The surface this binder covers on its target, a DUF3168 domain-containing protein from Mycobacterium sp., combines loops and short helices, with arginines set among prolines, a tryptophan and aliphatic side chains. The binder, a 93-residue minibinder, meets it mainly with three strands. All structures and binding effects described here are inferred by computation rather than observed.

Target sequence: MPYLRLTSPPVDTEQRHRLAVELTDLVVRLLTPPPGRGRPTAEDTRARTTVQFTPYDPDALAIGGTMMADSGGRDVTLEFSDWGLSLRRQKVIAHELTDALSRLLGVEDIDAVNVRFHRYRPRDFAVGGVLLAQRIPVVARVAKLLAG

Starting binder, the first running best: MNEQVKKIRKRLFEIIAELQKLKTQEEKVKFLDEQMKKLLEESLKKYPELEMAVFPDRYITPEGLFSDVHVIINTPDGESYDILVEVDLNPVN

A model of the two together, with the target as the first chain:
Amino acid sequence: MPYLRLTSPPVDTEQRHRLAVELTDLVVRLLTPPPGRGRPTAEDTRARTTVQFTPYDPDALAIGGTMMADSGGRDVTLEFSDWGLSLRRQKVIAHELTDALSRLLGVEDIDAVNVRFHRYRPRDFAVGGVLLAQRIPVVARVAKLLAG
Amino acid sequence: MNEQVKKIRKRLFEIIAELQKLKTQEEKVKFLDEQMKKLLEESLKKYPELEMAVFPDRYITPEGLFSDVHVIINTPDGESYDILVEVDLNPVN
Repeated sequence: MPYLRLTSPPVDTEQRHRLAVELTDLVVRLLTPPPGRGRPTAEDTRARTTVQFTPYDPDALAIGGTMMADSGGRDVTLEFSDWGLSLRRQKVIAHELTDALSRLLGVEDIDAVNVRFHRYRPRDFAVGGVLLAQRIPVVARVAKLLAG
Repeated sequence: MNEQVKKIRKRLFEIIAELQKLKTQEEKVKFLDEQMKKLLEESLKKYPELEMAVFPDRYITPEGLFSDVHVIINTPDGESYDILVEVDLNPVN
């Protein structure tokens, strides 16, 4: 389940709502597999994509020992959490998210946009008190029996 | 790593090596799907104490078609393994 945490300079309500839609649409495009039996749809991916906003006070973020309020910097961090992130997939996601965030937040220096990947294992994630590791093998066995 | 998991992982890499000998994307996709189902079936027959699932998660990039293949294995001692292998599904020129 993709989880995006955006740490950025403050953004107004309209821009934040636009970011929520545009980042979600981007994730849906990047993570939805080609259509097939037992594969998640675009709607499935969308429903499971979370975007959380964490704007910083310019006097509460320092880089290189200098506060953003003093440097005028507009550095942006996106934390991207999912299971099953290969290096090639992370390269594509990092590129696409950096370009989108630079455009949507007006950050012209793309080196001020950084993306951090947090890969979790099925034993590191739970929904409703049940680990993903407990669900996936059962679902796969049932799908195999019905398909076969 | 559990010895049964090591053997499943070895078989997975053997399958991927055979896949790379195929020429077309269509052949590679069909082979991967068939062999992942076969890997799951054979592994559960050989190691009935395991819980196991296989996910060939395909995706498209500017460099072409790839798959992140996940093999999830839960052992009776309570350990959980996620074997992730990236597979290149592009045709051979």

## Round 1: positions 63 and 74

If the binder is given p.Glu63Asp/p.Asn74Tyr, it is predicted to bind less strongly. In the starting binder, loop residue Glu63 forms a salt bridge with target Arg88, and Asn74, on strand 2, hydrogen-bonds to the backbone of target Ala133. The variant has no reliable modelled placement. Shortening the acid or enlarging the amide could be responsible, and neither is kept.

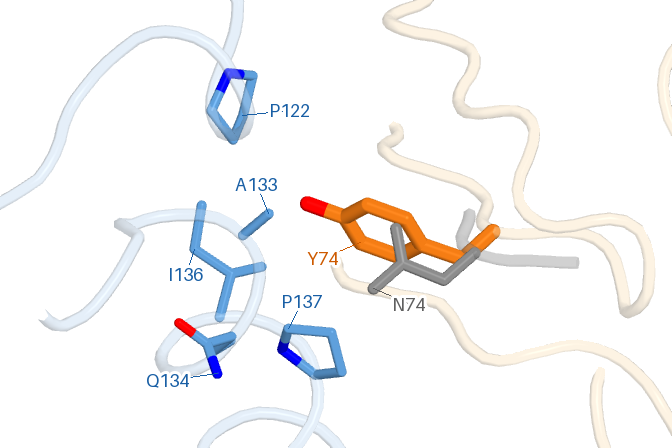
The p.Asn74Tyr site, with the old side chain gray, the new one orange, and target residues including Ala133, Ile136 and Pro137 blue. Dashes in these pictures mark polar contacts in a single prediction; some don't hold up in repeat predictions, and the text doesn't count them.

## Round 2: positions 55 and 59

Relative to the running best, p.Phe55Gln/p.Tyr59Glu is predicted to disfavor complex formation strongly. On binder strand 1, Phe55 rests against target Trp83 and Ile136, while Tyr59 lies along target Arg89 and hydrogen-bonds to Ser86. The variant finds no convincing orientation, plausibly because polar chains cannot replace the rings' packing surface. The pair is discarded.

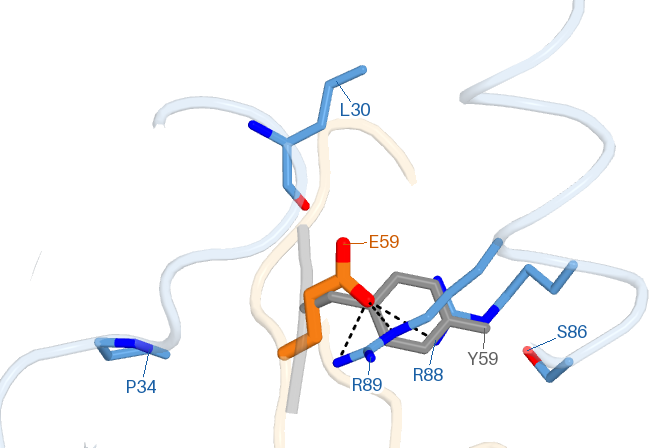
The p.Tyr59Glu site with target Ser86, Arg88 and Arg89.

## Round 3: position 66

With p.Phe66Tyr, interaction with the target is expected to be essentially unaffected. The strand 2 ring still lies against target Arg88 and now hydrogen-bonds to it. That bond may only repay the cost of taking both groups away from water. The binder keeps Phe66.

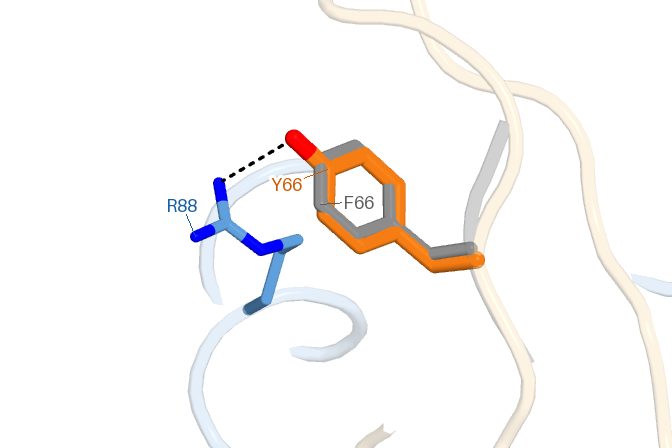
The p.Phe66Tyr site with target Arg88.

## Round 4: positions 41 and 86

The p.Glu41Asp/p.Glu86Arg variant is predicted to be far less able to bind. Binder Glu41, on helix 2, touches target Lys144. Binder Glu86, on strand 3, hydrogen-bonds to target Ser86 and engages Arg88 through both its backbone and a salt bridge. The variant cannot be placed reliably. Repulsion between arginines is a likely cause, though untested alone, and both glutamates stay.

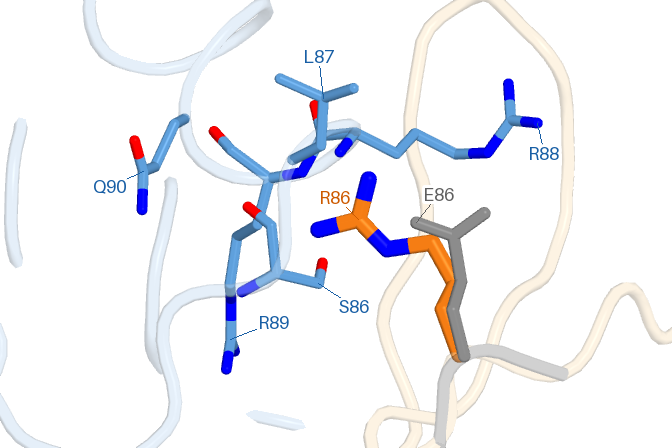
The p.Glu86Arg variant laid onto the earlier design's pose, with target Ser86, Arg88 and Arg89.

## Round 5: positions 33 and 70

The prediction for p.Asp33Glu/p.His70Gln is binding probably indistinguishable from the running best. Binder position 33, on helix 2, previously without a steady partner, gains a salt bridge to target Arg39. On strand 2, glutamine retains the histidine's contact with target Trp83 but loses Gly84. The effects may cancel or both be small, and neither mutation is adopted.

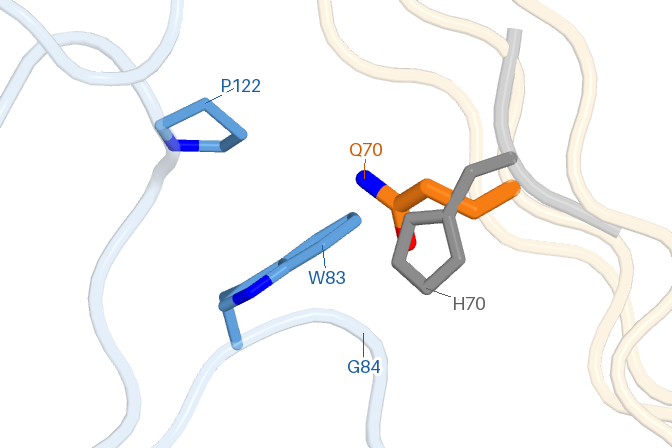
The p.His70Gln site with target Trp83, Gly84 and Pro122.

## Round 6: position 82

If the binder carries p.Asp82Tyr, it is predicted to bind much more strongly. The aspartate on strand 3 touches only target Pro122. Tyrosine spreads across target Trp83, Arg121 and Pro122 and hydrogen-bonds to the Gly84 backbone. A broad ring apparently suits this partly nonpolar patch better than a short acid, even though binder Glu86 loses its hydrogen bond to target Ser86. This variant becomes the running best.

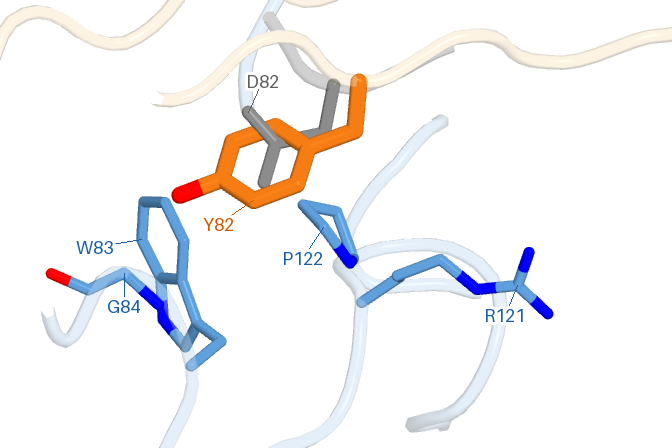
The p.Asp82Tyr site with target Trp83, Gly84, Arg121 and Pro122.

## Round 7: positions 82 and 86

Against the new running best, p.Tyr82Ile/p.Glu86Gln is predicted to weaken the complex greatly. Isoleucine lacks the ring and hydroxyl that binder Tyr82 presents around target Trp83, and glutamine lacks the charge that pairs with target Arg88. No dependable arrangement emerges, and either loss could explain it. Both mutations are dropped.

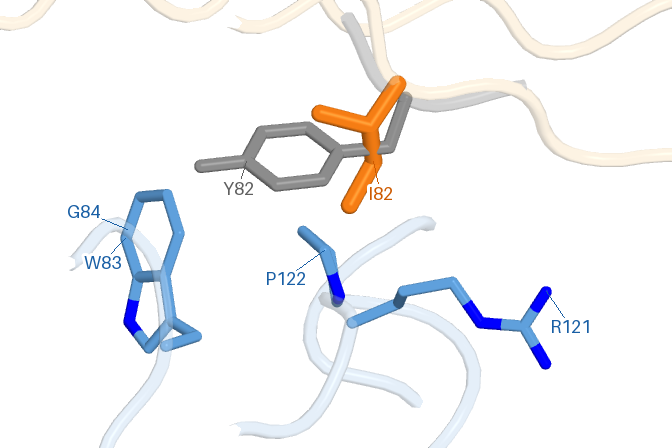
The p.Tyr82Ile variant laid onto the earlier design's pose, with target Trp83, Gly84, Arg121 and Pro122.

## Round 8: positions 55 and 84

Under p.Phe55Ile/p.Leu84Trp, the modelled interaction is disfavored. Isoleucine only grazes target Trp83 and Ile136, where the phenylalanine sat firmly. On strand 3, tryptophan extends the leucine's contact with target Gly84 and Leu85 to Ser86. Binder Asp68 and Tyr82 lose hydrogen bonds to target Ser86 and Gly84, respectively. Poor filling at one site and crowding at the other may both contribute, and the running best stands.

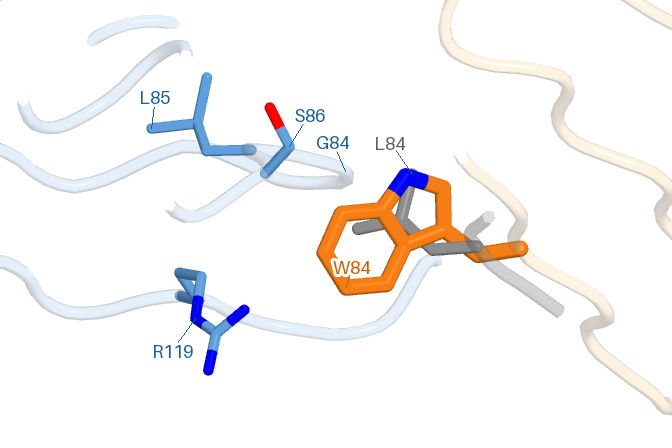
The p.Leu84Trp site with target Gly84, Leu85 and Ser86.

## Round 9: position 57

The p.Asp57Glu variant is expected to leave the binder about as able to bind. Either acid on strand 1 forms salt bridges with target Arg39 and Arg89, and the longer one also leans on Arg39. These flexible partners seem to accommodate both lengths. The binder retains Asp57.

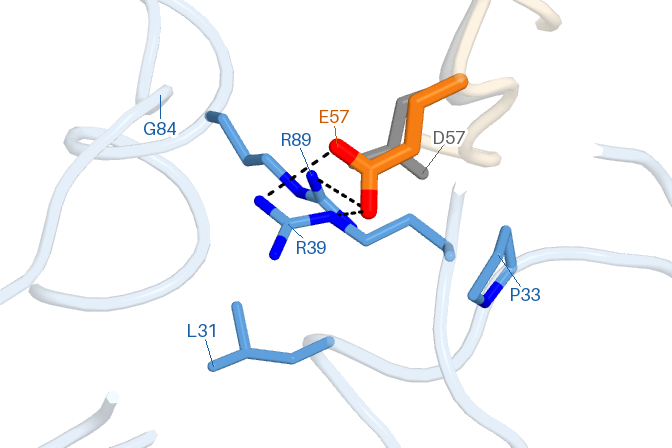
The p.Asp57Glu site with target Arg39 and Arg89.

## Round 10: position 53

For p.Ala53Met, the computed complex is probably looser than the running best. Alanine on strand 1 fits against target Ile136 and Pro137, whereas methionine touches Ile136 and Ala140. Binder Glu51 leaves target Pro137, binder Phe55 leaves target Trp83 and Ile136, and binder Arg58 approaches the similarly charged target Arg39. The larger side chain seems to prop the strand away, so alanine stays.

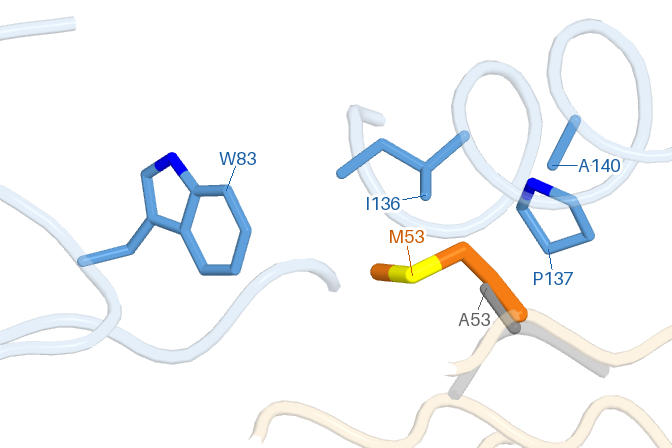
The p.Ala53Met site with target Trp83, Ile136, Pro137 and Ala140.

## Round 11: positions 70 and 72

If given p.His70Phe/p.Ile72Trp, the binder is predicted to bind far less strongly. These strand 2 neighbors cover target Trp83 and Gly84 (His70) and target Pro122 and Ile136 (Ile72). The variant settles into no trustworthy position, perhaps because the larger rings overfill the space. Neither is retained.

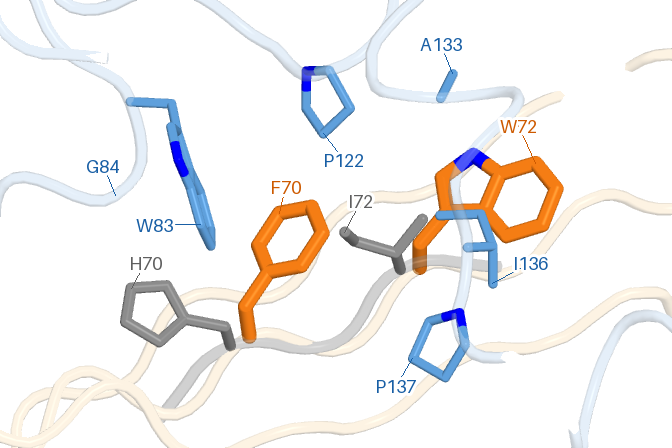
The p.His70Phe/p.Ile72Trp sites with target Trp83, Gly84, Pro122 and Ile136.

## Round 12: positions 37 and 58

Relative to the running best, p.Lys37Asp/p.Arg58Pro is predicted to favor complex formation. Binder position 37, on helix 2, goes from having no steady partner to a salt bridge with target Arg37. On strand 1, the arginine only brushes target Pro34, while proline nestles against Pro33, Pro34 and Arg39. Binder Asp33 gains a salt bridge to target Arg39, although binder Pro56 loses its backbone hydrogen bond there. Less positive charge beside target arginines and closer packing may both help. The pair is carried forward.

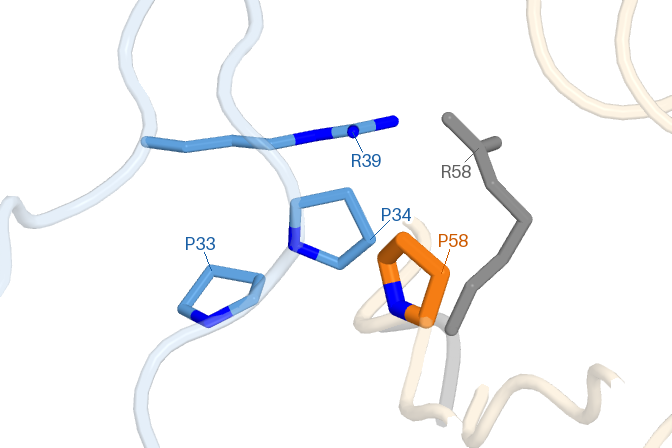
The p.Arg58Pro site with target Pro33, Pro34 and Arg39.

## Round 13: position 60

With p.Ile60Glu, the computed interaction is about the same. Neither side chain at this strand 1 position makes lasting contact with the target, so the added charge presumably finds nothing to pair with. The binder keeps Ile60.

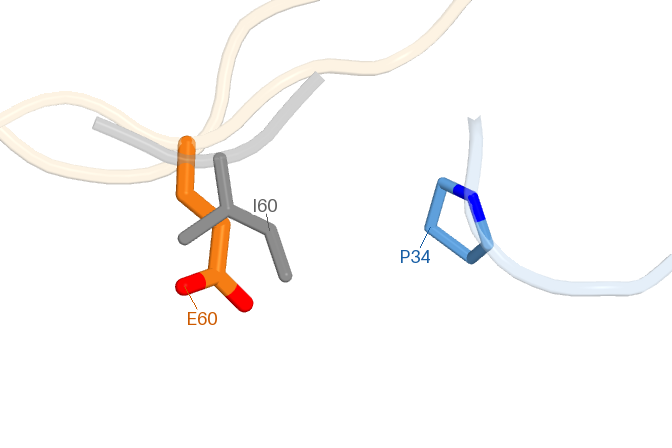
The p.Ile60Glu site with target Pro34.

## Round 14: position 70

The p.His70Ile variant is predicted to leave the binder much less able to bind. Isoleucine still touches target Trp83 and Gly84, while binder Asp37 gains a salt bridge to target Lys144 and binder Leu84 reaches target Ser86. These contacts do not explain the decline. Since glutamine was tolerated in round 5, the site may prefer a polar side chain. Histidine stays.

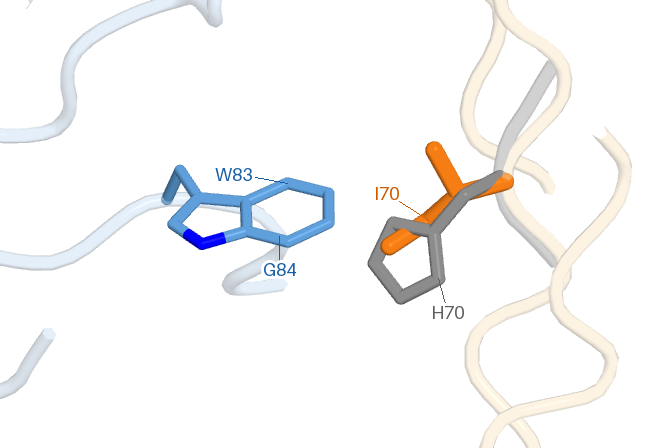
The p.His70Ile site with target Trp83 and Gly84.

## Round 15: positions 59 and 61

For p.Tyr59Phe/p.Thr61Ala, the prediction is probably tighter binding than the running best. Binder residue 59 gives up its hydrogen bond to target Ser86 and now lies against Arg88 as well as Arg89. In the adjoining binder loop, residue 61 exchanges contact with target Val92 for Arg88. The trimmed side chains may fit the arginines' flat groups and aliphatic stems more closely, though their shares cannot be separated. Both join the running best.

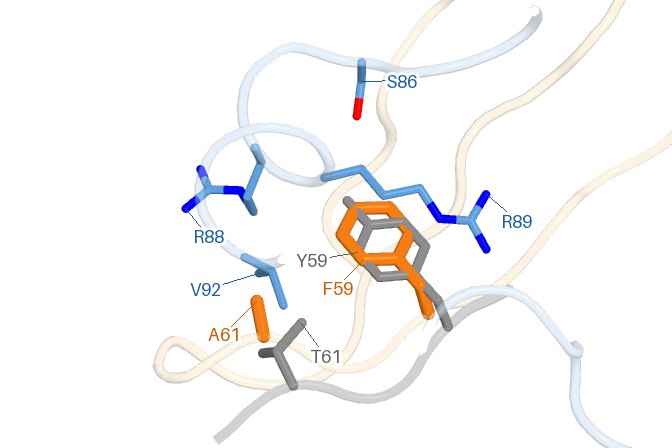
The p.Tyr59Phe/p.Thr61Ala sites with target Ser86, Arg88, Arg89 and Val92.

## Round 16: positions 53 and 79

If the binder receives p.Ala53Glu/p.Glu79Lys, it is expected to bind less strongly. The new glutamate touches target Ile136 and Ala140 as well as Pro137, but binder Glu51 and Phe55 lose target Pro137 and Ile136, respectively, echoing round 10. On strand 3, lysine forfeits the salt bridge to target Arg123. Either change could be costly, and neither is kept.

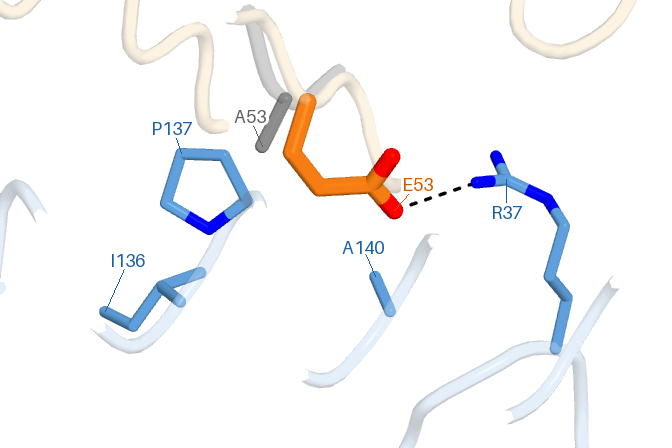
The p.Ala53Glu site with target Ile136, Pro137 and Ala140.

## Round 17: positions 74 and 84

Compared with the running best, p.Asn74Ser/p.Leu84Phe is predicted to disfavor complex formation. Serine preserves the hydrogen bond to the target Ala133 backbone, and phenylalanine, like tryptophan earlier, reaches target Ser86. Binder Ala53 and Ile72 gain packing, but binder Glu51, Asp68 and Glu79 lose contacts with target Pro137, Ser86 and Arg123, respectively. The sheet may be shifting unfavorably, and the pair is set aside.

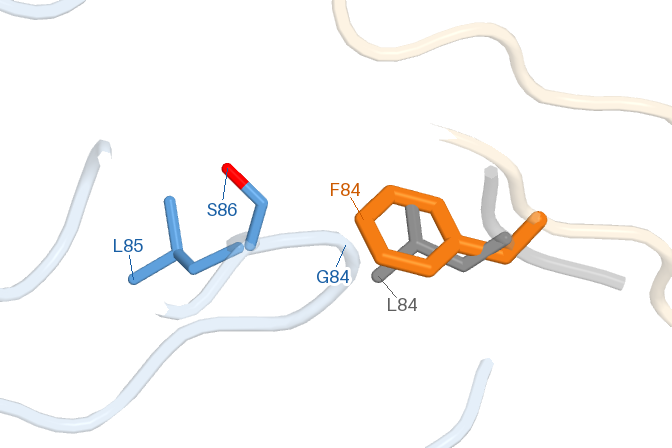
The p.Leu84Phe site with target Gly84, Leu85 and Ser86.

## Round 18: positions 57 and 74

Under p.Asp57Trp/p.Asn74Pro, the modelled interaction is strongly disfavored. Tryptophan trades the salt bridge with target Arg89 for packing on target Pro33 and Pro40 and a hydrogen bond to the Leu31 backbone. Proline touches target Pro137 but loses the bond to Ala133. Binder Ile72 and Tyr82 gain contacts, while Asp68 loosens from target Ser86. The lost polar pairings, or proline distorting its strand, may outweigh the gains. Neither mutation is adopted.

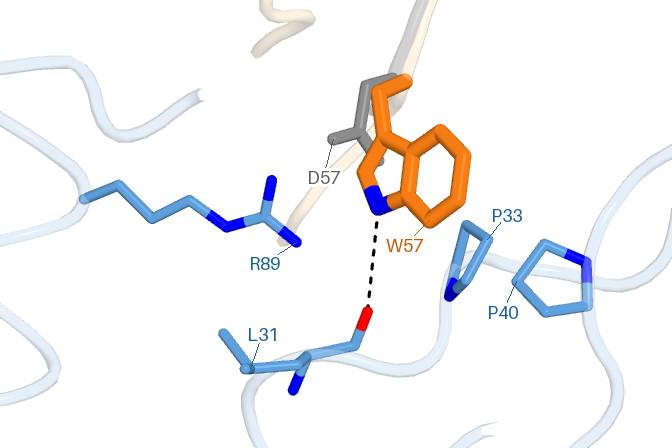
The p.Asp57Trp site with target Leu31, Pro33, Pro40 and Arg89.

## The resulting design

The best design overall comes from round 15 and carries p.Lys37Asp/p.Arg58Pro/p.Tyr59Phe/p.Thr61Ala/p.Asp82Tyr. It is predicted to bind far better than the starting binder, with a confidently modelled interface.

Final binder: MNEQVKKIRKRLFEIIAELQKLKTQEEKVKFLDEQMDKLLEESLKKYPELEMAVFPDPFIAPEGLFSDVHVIINTPDGESYYILVEVDLNPVN

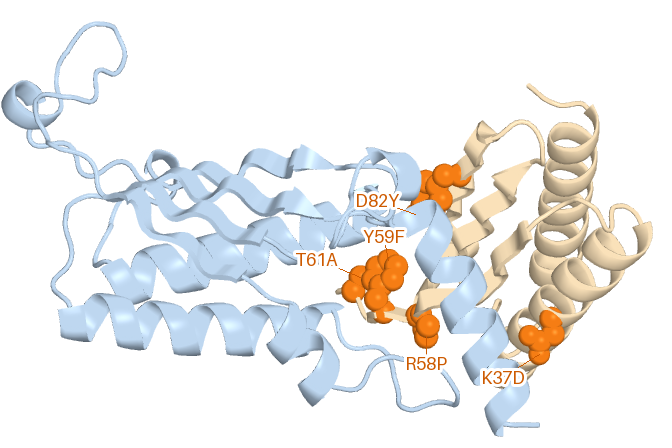
The whole final complex, with the target pale blue, the binder pale orange and side chains that differ from the start as orange spheres.

The predictions favor closely fitted packing around target Trp83, Pro122 and Ile136. Tyrosine at binder position 82 has the clearest support, alongside Phe55, a polar His70, a moderately sized Ile72 and Leu84, and a small Ala53. Binder Asn74 supplies a hydrogen bond to the target backbone at the edge of this patch.

Around the target's arginines, the predictions favor both acids and nonpolar surfaces. Binder Asp57 and Asp68 face target Arg89, binder Glu63 and Glu86 face target Arg88, and binder Glu79 faces target Arg123. Binder Phe59, Ala61 and Phe66 pack on target Arg88, and binder Pro58 fits the target's proline-rich loop.

The changes to avoid are extra bulk at binder position 53 and isoleucine at 70. On the weaker evidence of paired mutations, the predictions also discourage large rings at 72 and 84, loss of the rings at 55, 59 and 82, and removal or reversal of the negative charges at 57, 79 and 86.